# Side chain by side chain: a minibinder for an Asp23/Gls24 protein

The target is an Asp23/Gls24 family envelope stress response protein from Actinomycetota.

Target sequence: MSFVLDEPGGTITVTAPVLTTLVMQAAEEVDGARVRRGRRRLEIEVSREGAHVRLELAARYGVVLPELARRVQERVAEALTTMCKVKVEGIDVSVEEVE

Starting binder: SIRPFVRFIRRFLKDHPEVLKAAFELVDQVAKGEVKSPEEFQSKLKAVLDLAEKSGVNEDTIQLLELAVSRVYRVVQEARARQ

Here is the predicted structure of the unmutated complex.
């Protein structure tokens, strides 16, 4: 999936790999959160209604999981709205591993 | 405000301090009004992106860097248009 942004001197196409990189970096800004790698571990859908993200986390032992998930949602939403001007429809976060 | 974009640039380039310095020099020039035209901006941006490539920054991060710096330029131009 990709979409086009207007920028000085032309347009920029935001591709699925770039969007995935942005989301992973934003999520991993949260201390104790690591986005699990692999097919279906991170899915991003962008439509006219906005972006919907589903991601699976590995959490560091000892973190408070509901707070971790909320902080990840907040950072990912900020990244999508600020960098890509995309409305965020929803961000589904699940913690699937504790390390 | 350009602060969110500055934060993203710092995150994107934390492992590449030479590229980070070059990116922030351009951001500073833009903020000070020292970049006089879109053509000059694109030329300076290309130089930063070329340095990033030579320094081993991956392609996806280079595109994010291009986006973030272009956002700074747009924000500054919009602010100037309101004056």
């Amino acid at each position: 999936m990709s979409f086009v942004l207007d920028e000085p001197g032309g347009t920029i196409t935001v591709t699925a790999p770039v969007l995935t990189t942005l989301v992973m970096q934003a999520a991993e800004e949260v201390d104790g959160a690591r986005v699990r790698r692999g097919r279906r571990r991170l899915e991003i859908e962008v439509s006219r209604e906005g972006a919907h993200v589903r991601l699976e986390l590995a959490a560091r032992y000892g973190v408070v999981l509901p707070e971790l998930a909320r902080r990840v949602q907040e950072r990912v939403a900020e990244a999508l709205t600020t960098m890509c001007k995309v409305k965020v429809e929803g961000i589904d976060v699940s913690v699937e591993e504790v390390e | 405000s350009i602060r969110p974009f500055v934060r993203f640039i710092r995150r994107f380039l934390k492992d590449h301090p030479e590229v980070l310095k070059a990116a922030f020099e351009l951001v500073d020039q833009v903020a000070k009004g020292e970049v006089k035209s879109p053509e000059e901006f694109q030329s300076k941006l290309k130089a930063v992106l070329d340095l990033a490539e030579k320094s081993g920054v991956n392609e996806d991060t280079i595109q994010l860097l291009e986006l973030a710096v272009s956002r700074v330029y747009r924000v500054v131009q919009e602010a100037r248009a309101r004056q």

All structures and binding effects here are computed, not measured.

## Trial 1: Phe12→Met, Asp60→Met and Ser70→Lys

The binder is modified through Phe12→Met, Asp60→Met and Ser70→Lys, and its predicted affinity holds steady. Met60 adds a contact with target Thr21, Met12 loses target Met83, and position 70 trades target Glu7 for Ile12. Gains and losses may cancel. The starting design remains the incumbent, the best so far and the basis for the next trial.

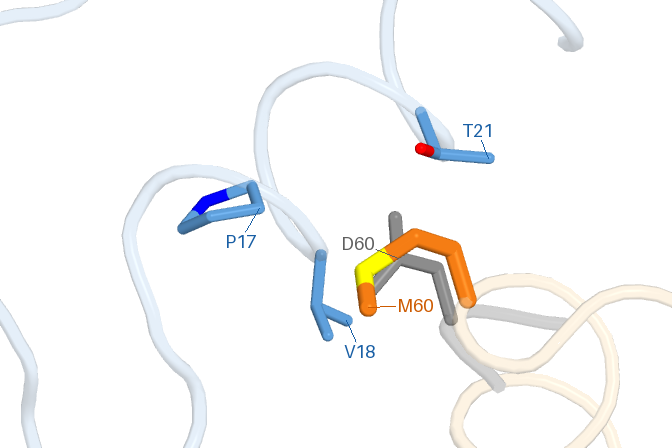
Asp60→Met, with the old side chain gray, the new one orange, and target Pro17, Val18 and Thr21 blue. Each close-up shows one of several predicted models, with close polar atoms joined by dashes; the text goes by what most predictions agree on, which may be fewer bonds.

## Trial 2: Gln63→Leu

The Gln63→Leu variant's predicted binding parallels the incumbent's. On binder helix 4, leucine keeps glutamine's contact with target Val18 and also reaches target Ile12. The extra hydrophobic contact brings no clear benefit, so Gln63 stays.

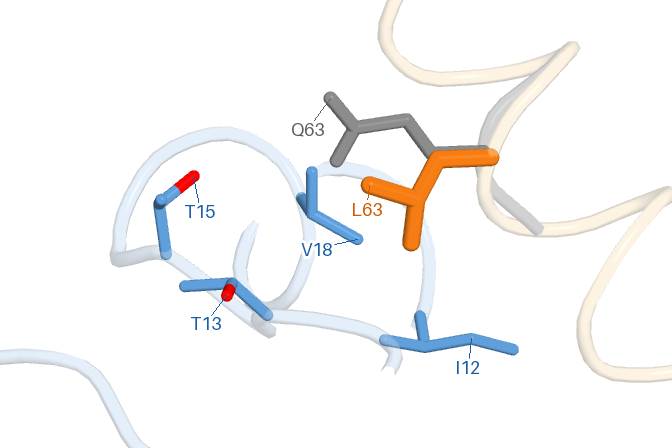
Gln63→Leu beside target Ile12, Thr13, Thr15 and Val18.

## Trial 3: Leu64→Gln

For Leu64→Gln, predicted affinity is far lower than the incumbent's. Leu64, on helix 4, sits against target Val18, Thr21 and Leu22, whereas the variant cannot be placed reliably on the target. A polar amide probably suits this largely hydrophobic patch poorly, since burying it costs hydrogen bonds to water. Leucine is retained.

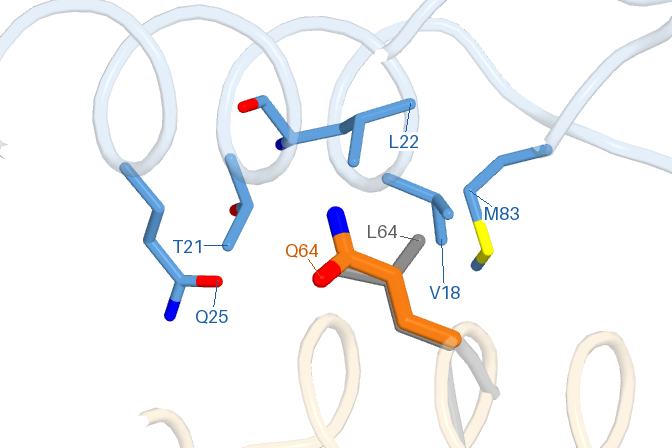
Leu64→Gln laid onto the earlier design's pose, near target Val18, Thr21 and Leu22.

## Trial 4: Arg7→Asn, Phe12→Asn and Glu66→Val

Binding is modelled for Arg7→Asn, Phe12→Asn and Glu66→Val together, and the result is a large loss. In the incumbent, Arg7 forms a salt bridge with target Glu78, Phe12 meets target Gln25 and Met83, and Glu66 touches target Ile12. The variant has no dependable bound structure, and no single substitution can be blamed. All three are dropped.

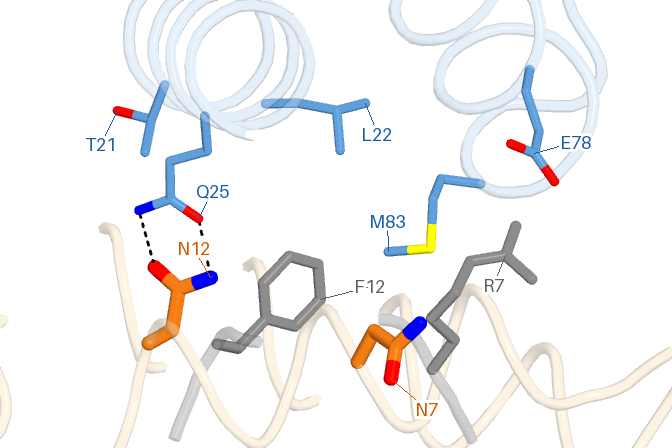
Phe12→Asn and Arg7→Asn, with target residues including Gln25, Glu78 and Met83.

## Trial 5: Gln42→Lys

With Gln42→Lys on helix 3, the binder's computed affinity holds steady. Glutamine's hydrogen bond to the backbone of target Pro8 gives way to lysine resting against target Gly9. This looks like an even trade along the same loop, and the incumbent stands.

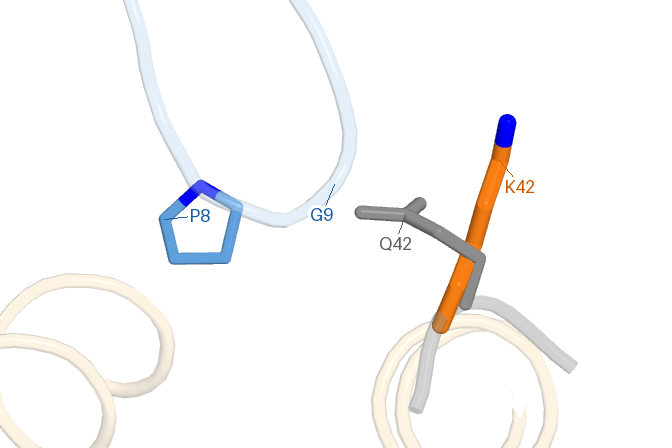
Gln42→Lys next to target Pro8 and Gly9.

## Trial 6: Tyr73→Val

The Tyr73→Val variant underperforms the incumbent in predicted binding. Tyr73, on helix 4, lies against target Pro8, and with valine the binding arrangement becomes uncertain. Aromatic rings pair well with proline, and a short, branched side chain probably cannot offer the same surface. Tyrosine stays.

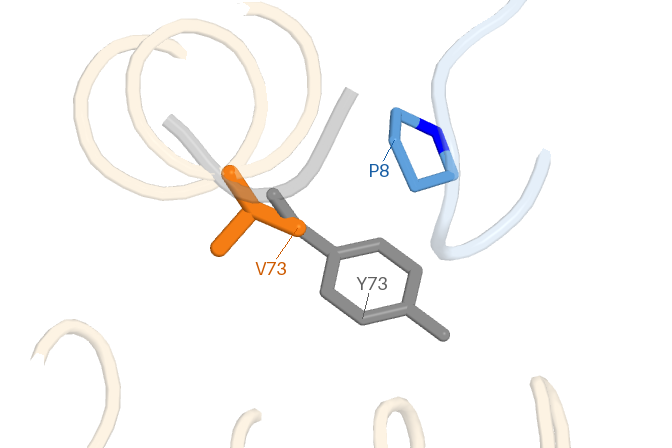
Tyr73→Val beside target Pro8.

## Trial 7: Phe12→Met

For Phe12→Met alone, predicted affinity is similar to the incumbent's. This helix 1 position loses target Met83 and now only grazes target Gln25, while binder Phe8 picks up target Leu22. The ring at position 12 appears dispensable, but the substitution is not adopted.

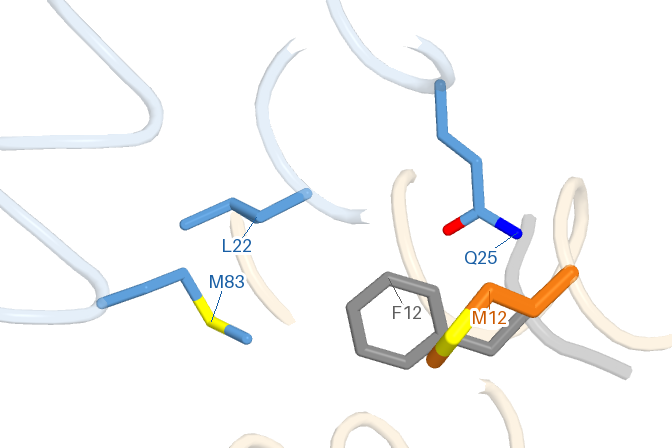
Phe12→Met near target Leu22, Gln25 and Met83.

## Trial 8: Arg74→Lys

Modelling the binding of Arg74→Lys gives parity with the incumbent. On helix 4, a hydrogen bond to the backbone of target Asp6 is exchanged for contact with target Pro8. Either side chain puts a positive charge near target Lys85, so any repulsion presumably persists. The incumbent is unchanged.

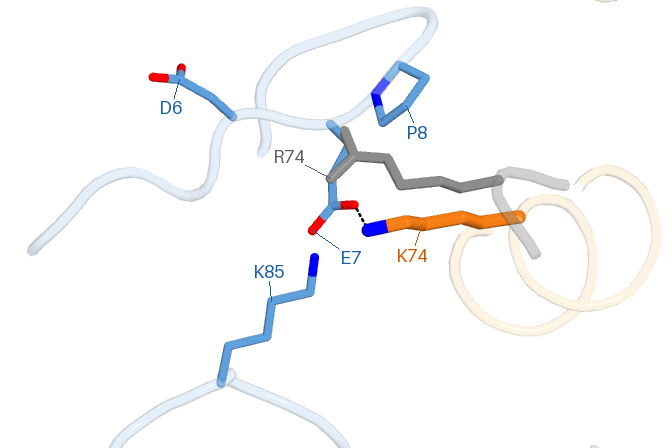
Arg74→Lys with target Asp6, Glu7, Pro8 and Lys85.

## Trial 9: Phe8→Ser, Phe12→Asn and Arg71→Glu

Phe8→Ser, Phe12→Asn and Arg71→Glu modify the binder together, and its expected affinity stays level. Ser8 keeps target Met83 but loses Ala79 and Thr82, while Asn12 hydrogen-bonds to target Gln25.

Position 71 lies between opposite target charges. Arginine pairs with Glu7 and sits near the like-charged Lys85, and glutamate does the reverse, which may explain why the charge swap is tolerated in this combination. None of the three is kept.

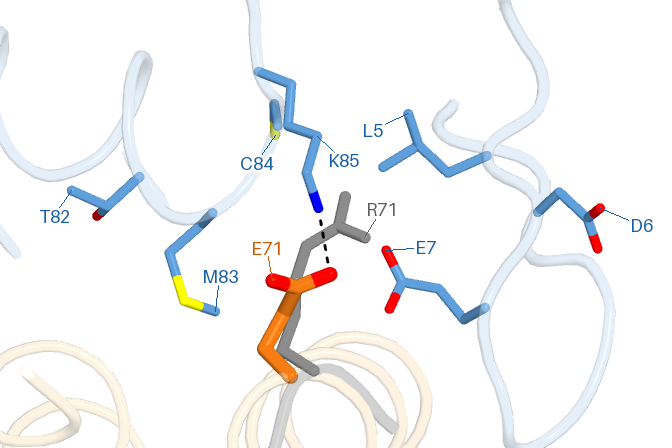
Arg71→Glu among target residues including Glu7, Met83 and Lys85.

## Trial 10: Phe12→Ile, Leu67→Val and Arg71→Leu

The variant with Phe12→Ile, Leu67→Val and Arg71→Leu falls far short of the incumbent in predicted binding, and is discarded. No trustworthy complex emerges. Leucine cannot reproduce Arg71's salt bridge to target Glu7 or its hydrogen bond to the target's Met83 backbone. Valine may not match Leu67's reach to target Leu5 and Met83, and the Phe12 ring is gone too, so the causes cannot be separated.

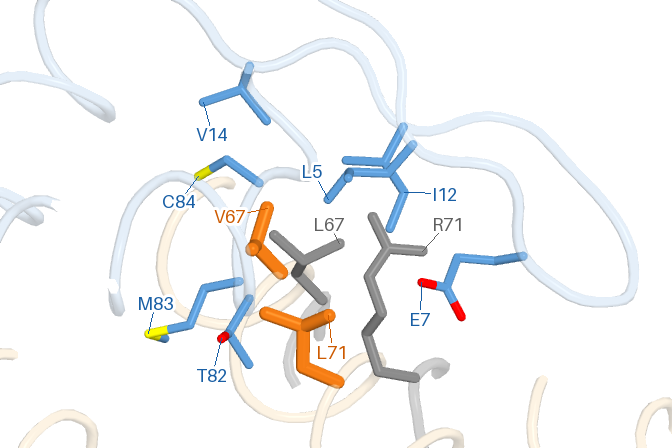
Arg71→Leu and Leu67→Val, with target residues including Leu5, Glu7 and Met83.

## Trial 11: Gln63→Tyr

For Gln63→Tyr, computed affinity is lower than the incumbent's. Glutamine touches target Val18, but the variant's placement is too uncertain to assign contacts. Since leucine is tolerated here, the bulk of the rigid ring is a plausible problem. Gln63 remains.

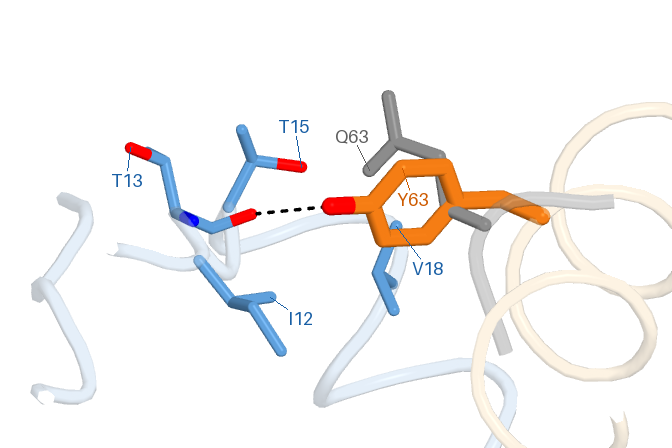
Gln63→Tyr beside target Ile12, Thr13, Thr15 and Val18.

## Trial 12: Ser70→Arg

Binding is computed for Ser70→Arg, and the result is roughly a tie. From helix 4, arginine keeps target Glu7, reaches target Ile12 and hydrogen-bonds to the backbone of target Pro8. Binder Gln42 loses its own bond to that backbone, perhaps offsetting the gain. Serine stays.

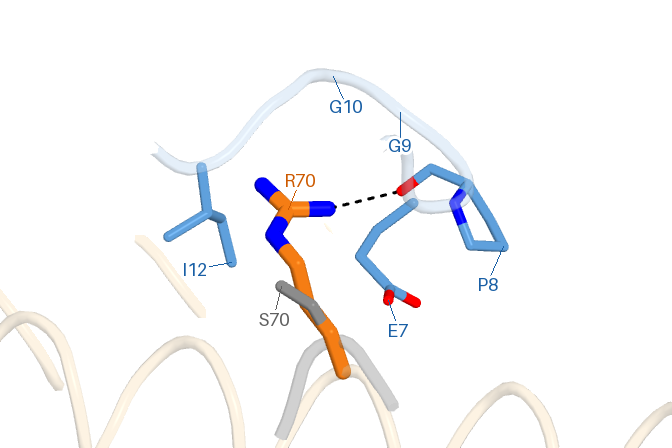
Ser70→Arg with target Glu7, Pro8, Gly9, Gly10 and Ile12.

## Trial 13: Tyr73→Phe

The binder takes Tyr73→Phe, and its predicted affinity is about unchanged. Phenylalanine still rests on target Pro8, suggesting that the ring matters more than the hydroxyl. The incumbent keeps its tyrosine.

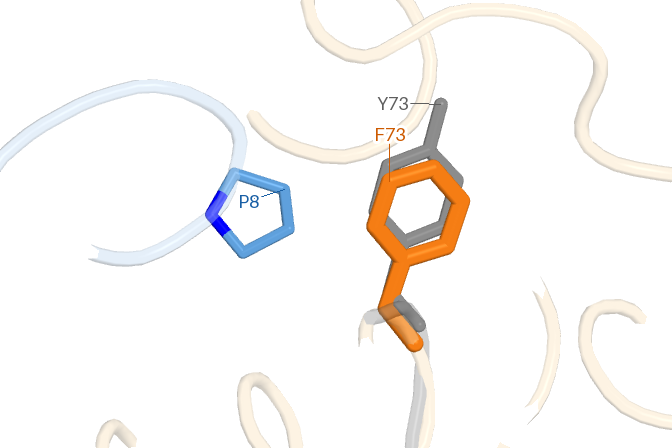
Tyr73→Phe beside target Pro8.

## Trial 14: Phe8→Met

The Phe8→Met variant outperforms the incumbent in predicted binding. On helix 1, phenylalanine contacts target Ala79, Thr82 and Met83, whereas methionine lies against target Gln25 and Ala26. Elsewhere, binder Pro4 meets target Glu78, Arg7 meets target Glu29, and Arg71 gains a hydrogen bond to the backbone of target Thr82.

A flexible, unbranched side chain may let the surrounding interface settle more snugly. This variant becomes the incumbent.

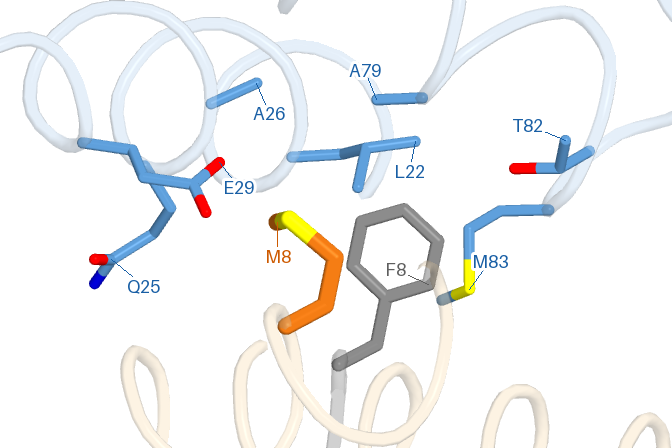
Phe8→Met among target residues including Gln25, Ala26, Ala79, Thr82 and Met83.

## Trial 15: Tyr73→Lys

For Tyr73→Lys, predicted affinity is lower than the new incumbent's. Lysine gives up target Pro8 and finds no lasting partner, and binder Arg71 loses its bond to target Thr82. Together with the valine and phenylalanine results, this points to a preference for an aromatic ring. Tyr73 is retained.

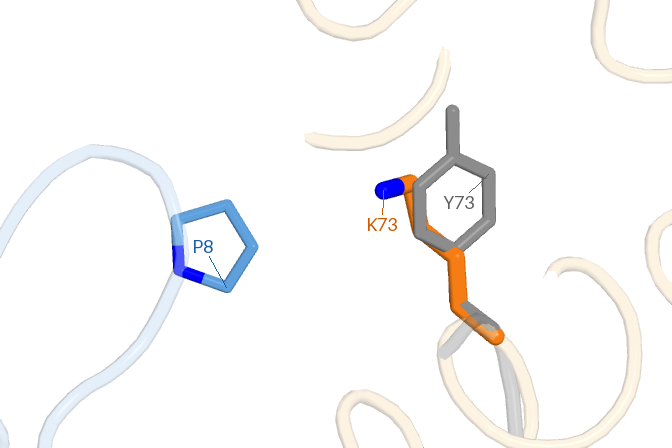
Tyr73→Lys with target Pro8.

## Trial 16: Pro4→Asn

Binding is modelled for Pro4→Asn, and the result is a loss. Near the start of helix 1, proline's packing against target Glu78 becomes a hydrogen bond. Binder Met8 gains contacts with target Ala79, Thr82 and Met83, but Arg71's bond to Thr82 disappears. These mixed changes do not clearly explain the loss. Proline stays.

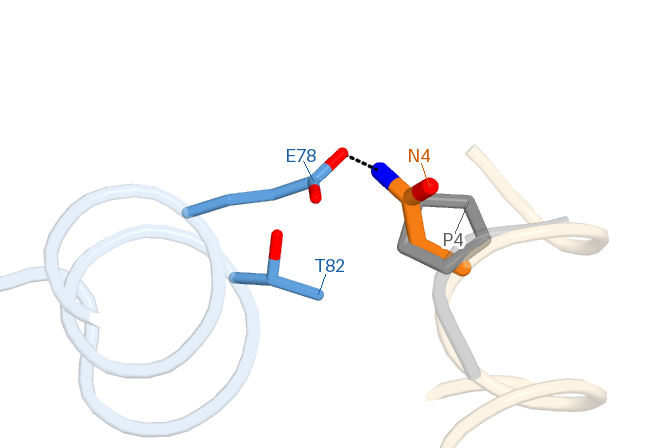
Pro4→Asn near target Glu78 and Thr82.

## Trial 17: Arg74→Gly

The binder is modified through Arg74→Gly, and its predicted affinity rises sharply. In the incumbent, Arg74 holds a positive charge near target Lys85, while glycine merely brushes target Glu7 and Pro8. Binder Phe41 and Gln42 now engage target Gly9, and Leu67 reaches target Val14, although some contacts lapse, including Arg71's bond to the target's Met83 backbone.

Relief from repulsion or crowding is a reasonable inference, and fits the lack of benefit from lysine, which is also long and positive. Gly74 joins Met8 in the incumbent.

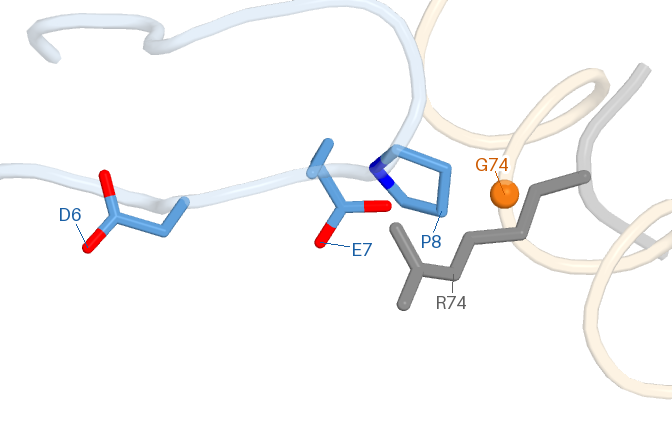
Arg74→Gly beside target Asp6, Glu7 and Pro8.

## Trial 18: Phe12→Ile, Glu66→Arg and Ala68→Leu

The variant combining Phe12→Ile, Glu66→Arg and Ala68→Leu beats the incumbent in predicted binding. Binder Ile12 keeps target Gln25 but loses Met83, and position 66 has no consistent partner before or after. Leu68 presents a larger hydrophobic side chain to target Met83, which binder Leu67 no longer touches, and Met8 gains target Leu22.

Better hydrophobic packing may be responsible, though no substitution can be credited alone. All three are carried forward.

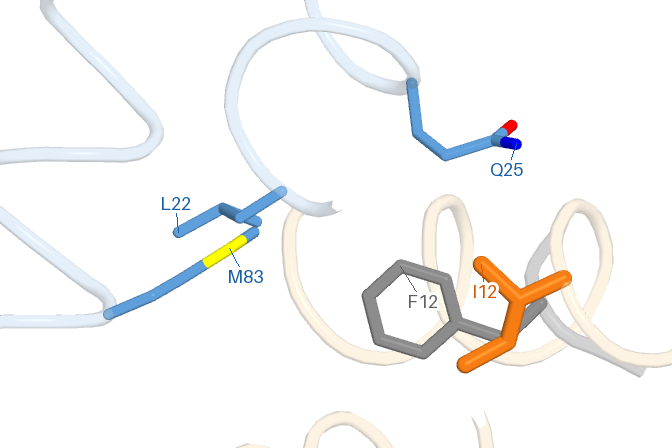
Phe12→Ile near target Leu22, Gln25 and Met83.

## Trial 19: Arg11→Lys

For Arg11→Lys, expected affinity is similar to the incumbent's. On helix 1, lysine still hydrogen-bonds to target Gln25 and lies against target Glu28 and Glu29, but lacks arginine's bonds to the target backbone. A long, positive side chain may be enough beside this acidic patch. Arg11 stays.

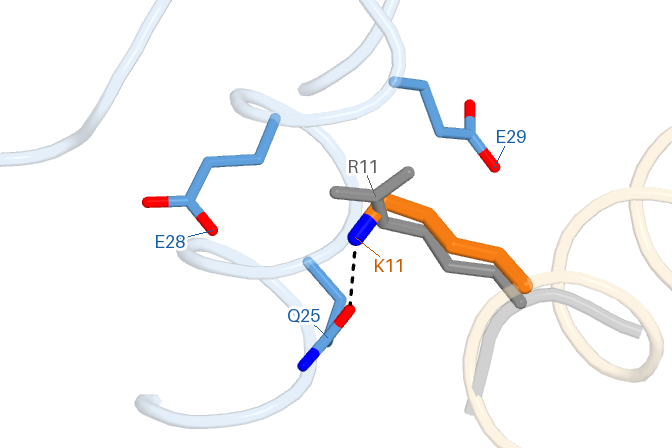
Arg11→Lys with target Gln25, Glu28 and Glu29.

## The overall best design

The best design comes from trial 18 and carries Phe8→Met, Phe12→Ile, Glu66→Arg, Ala68→Leu and Arg74→Gly. It is predicted to bind far better than the start, with a confidently modelled interface.

Final binder: SIRPFVRMIRRILKDHPEVLKAAFELVDQVAKGEVKSPEEFQSKLKAVLDLAEKSGVNEDTIQLLRLLVSRVYGVVQEARARQ

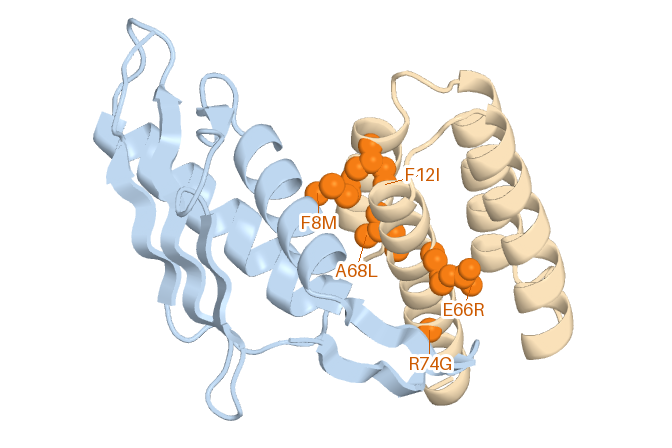
The final complex, with the target pale blue, the binder pale orange and side chains that differ from the start as orange spheres.

## What this target wants from a binder

The predictions favor a hydrophobic center, with binder Leu64 against target Val18, Thr21 and Leu22, and flexible methionine over phenylalanine at position 8. In the best design, binder Phe5 and Leu68 cover target Met83 and Leu67 meets target Ile12 and Val14, though none of these three is tested alone.

Around that center, the best model uses long, positive side chains. Binder Arg7 pairs with target Glu29 and Glu78, Arg11 bonds to target Gln25 (lysine does about as well), and Arg71 pairs with target Glu7. Beside the target's Pro8 loop, the predictions favor an aromatic ring at binder position 73 and glycine at 74.

They argue against glutamine at binder position 64, tyrosine at 63, asparagine at 4, valine or lysine at 73, and a long, positive side chain at 74. Combinations that strip away several existing salt bridges and packing contacts also carry a risk of large predicted losses.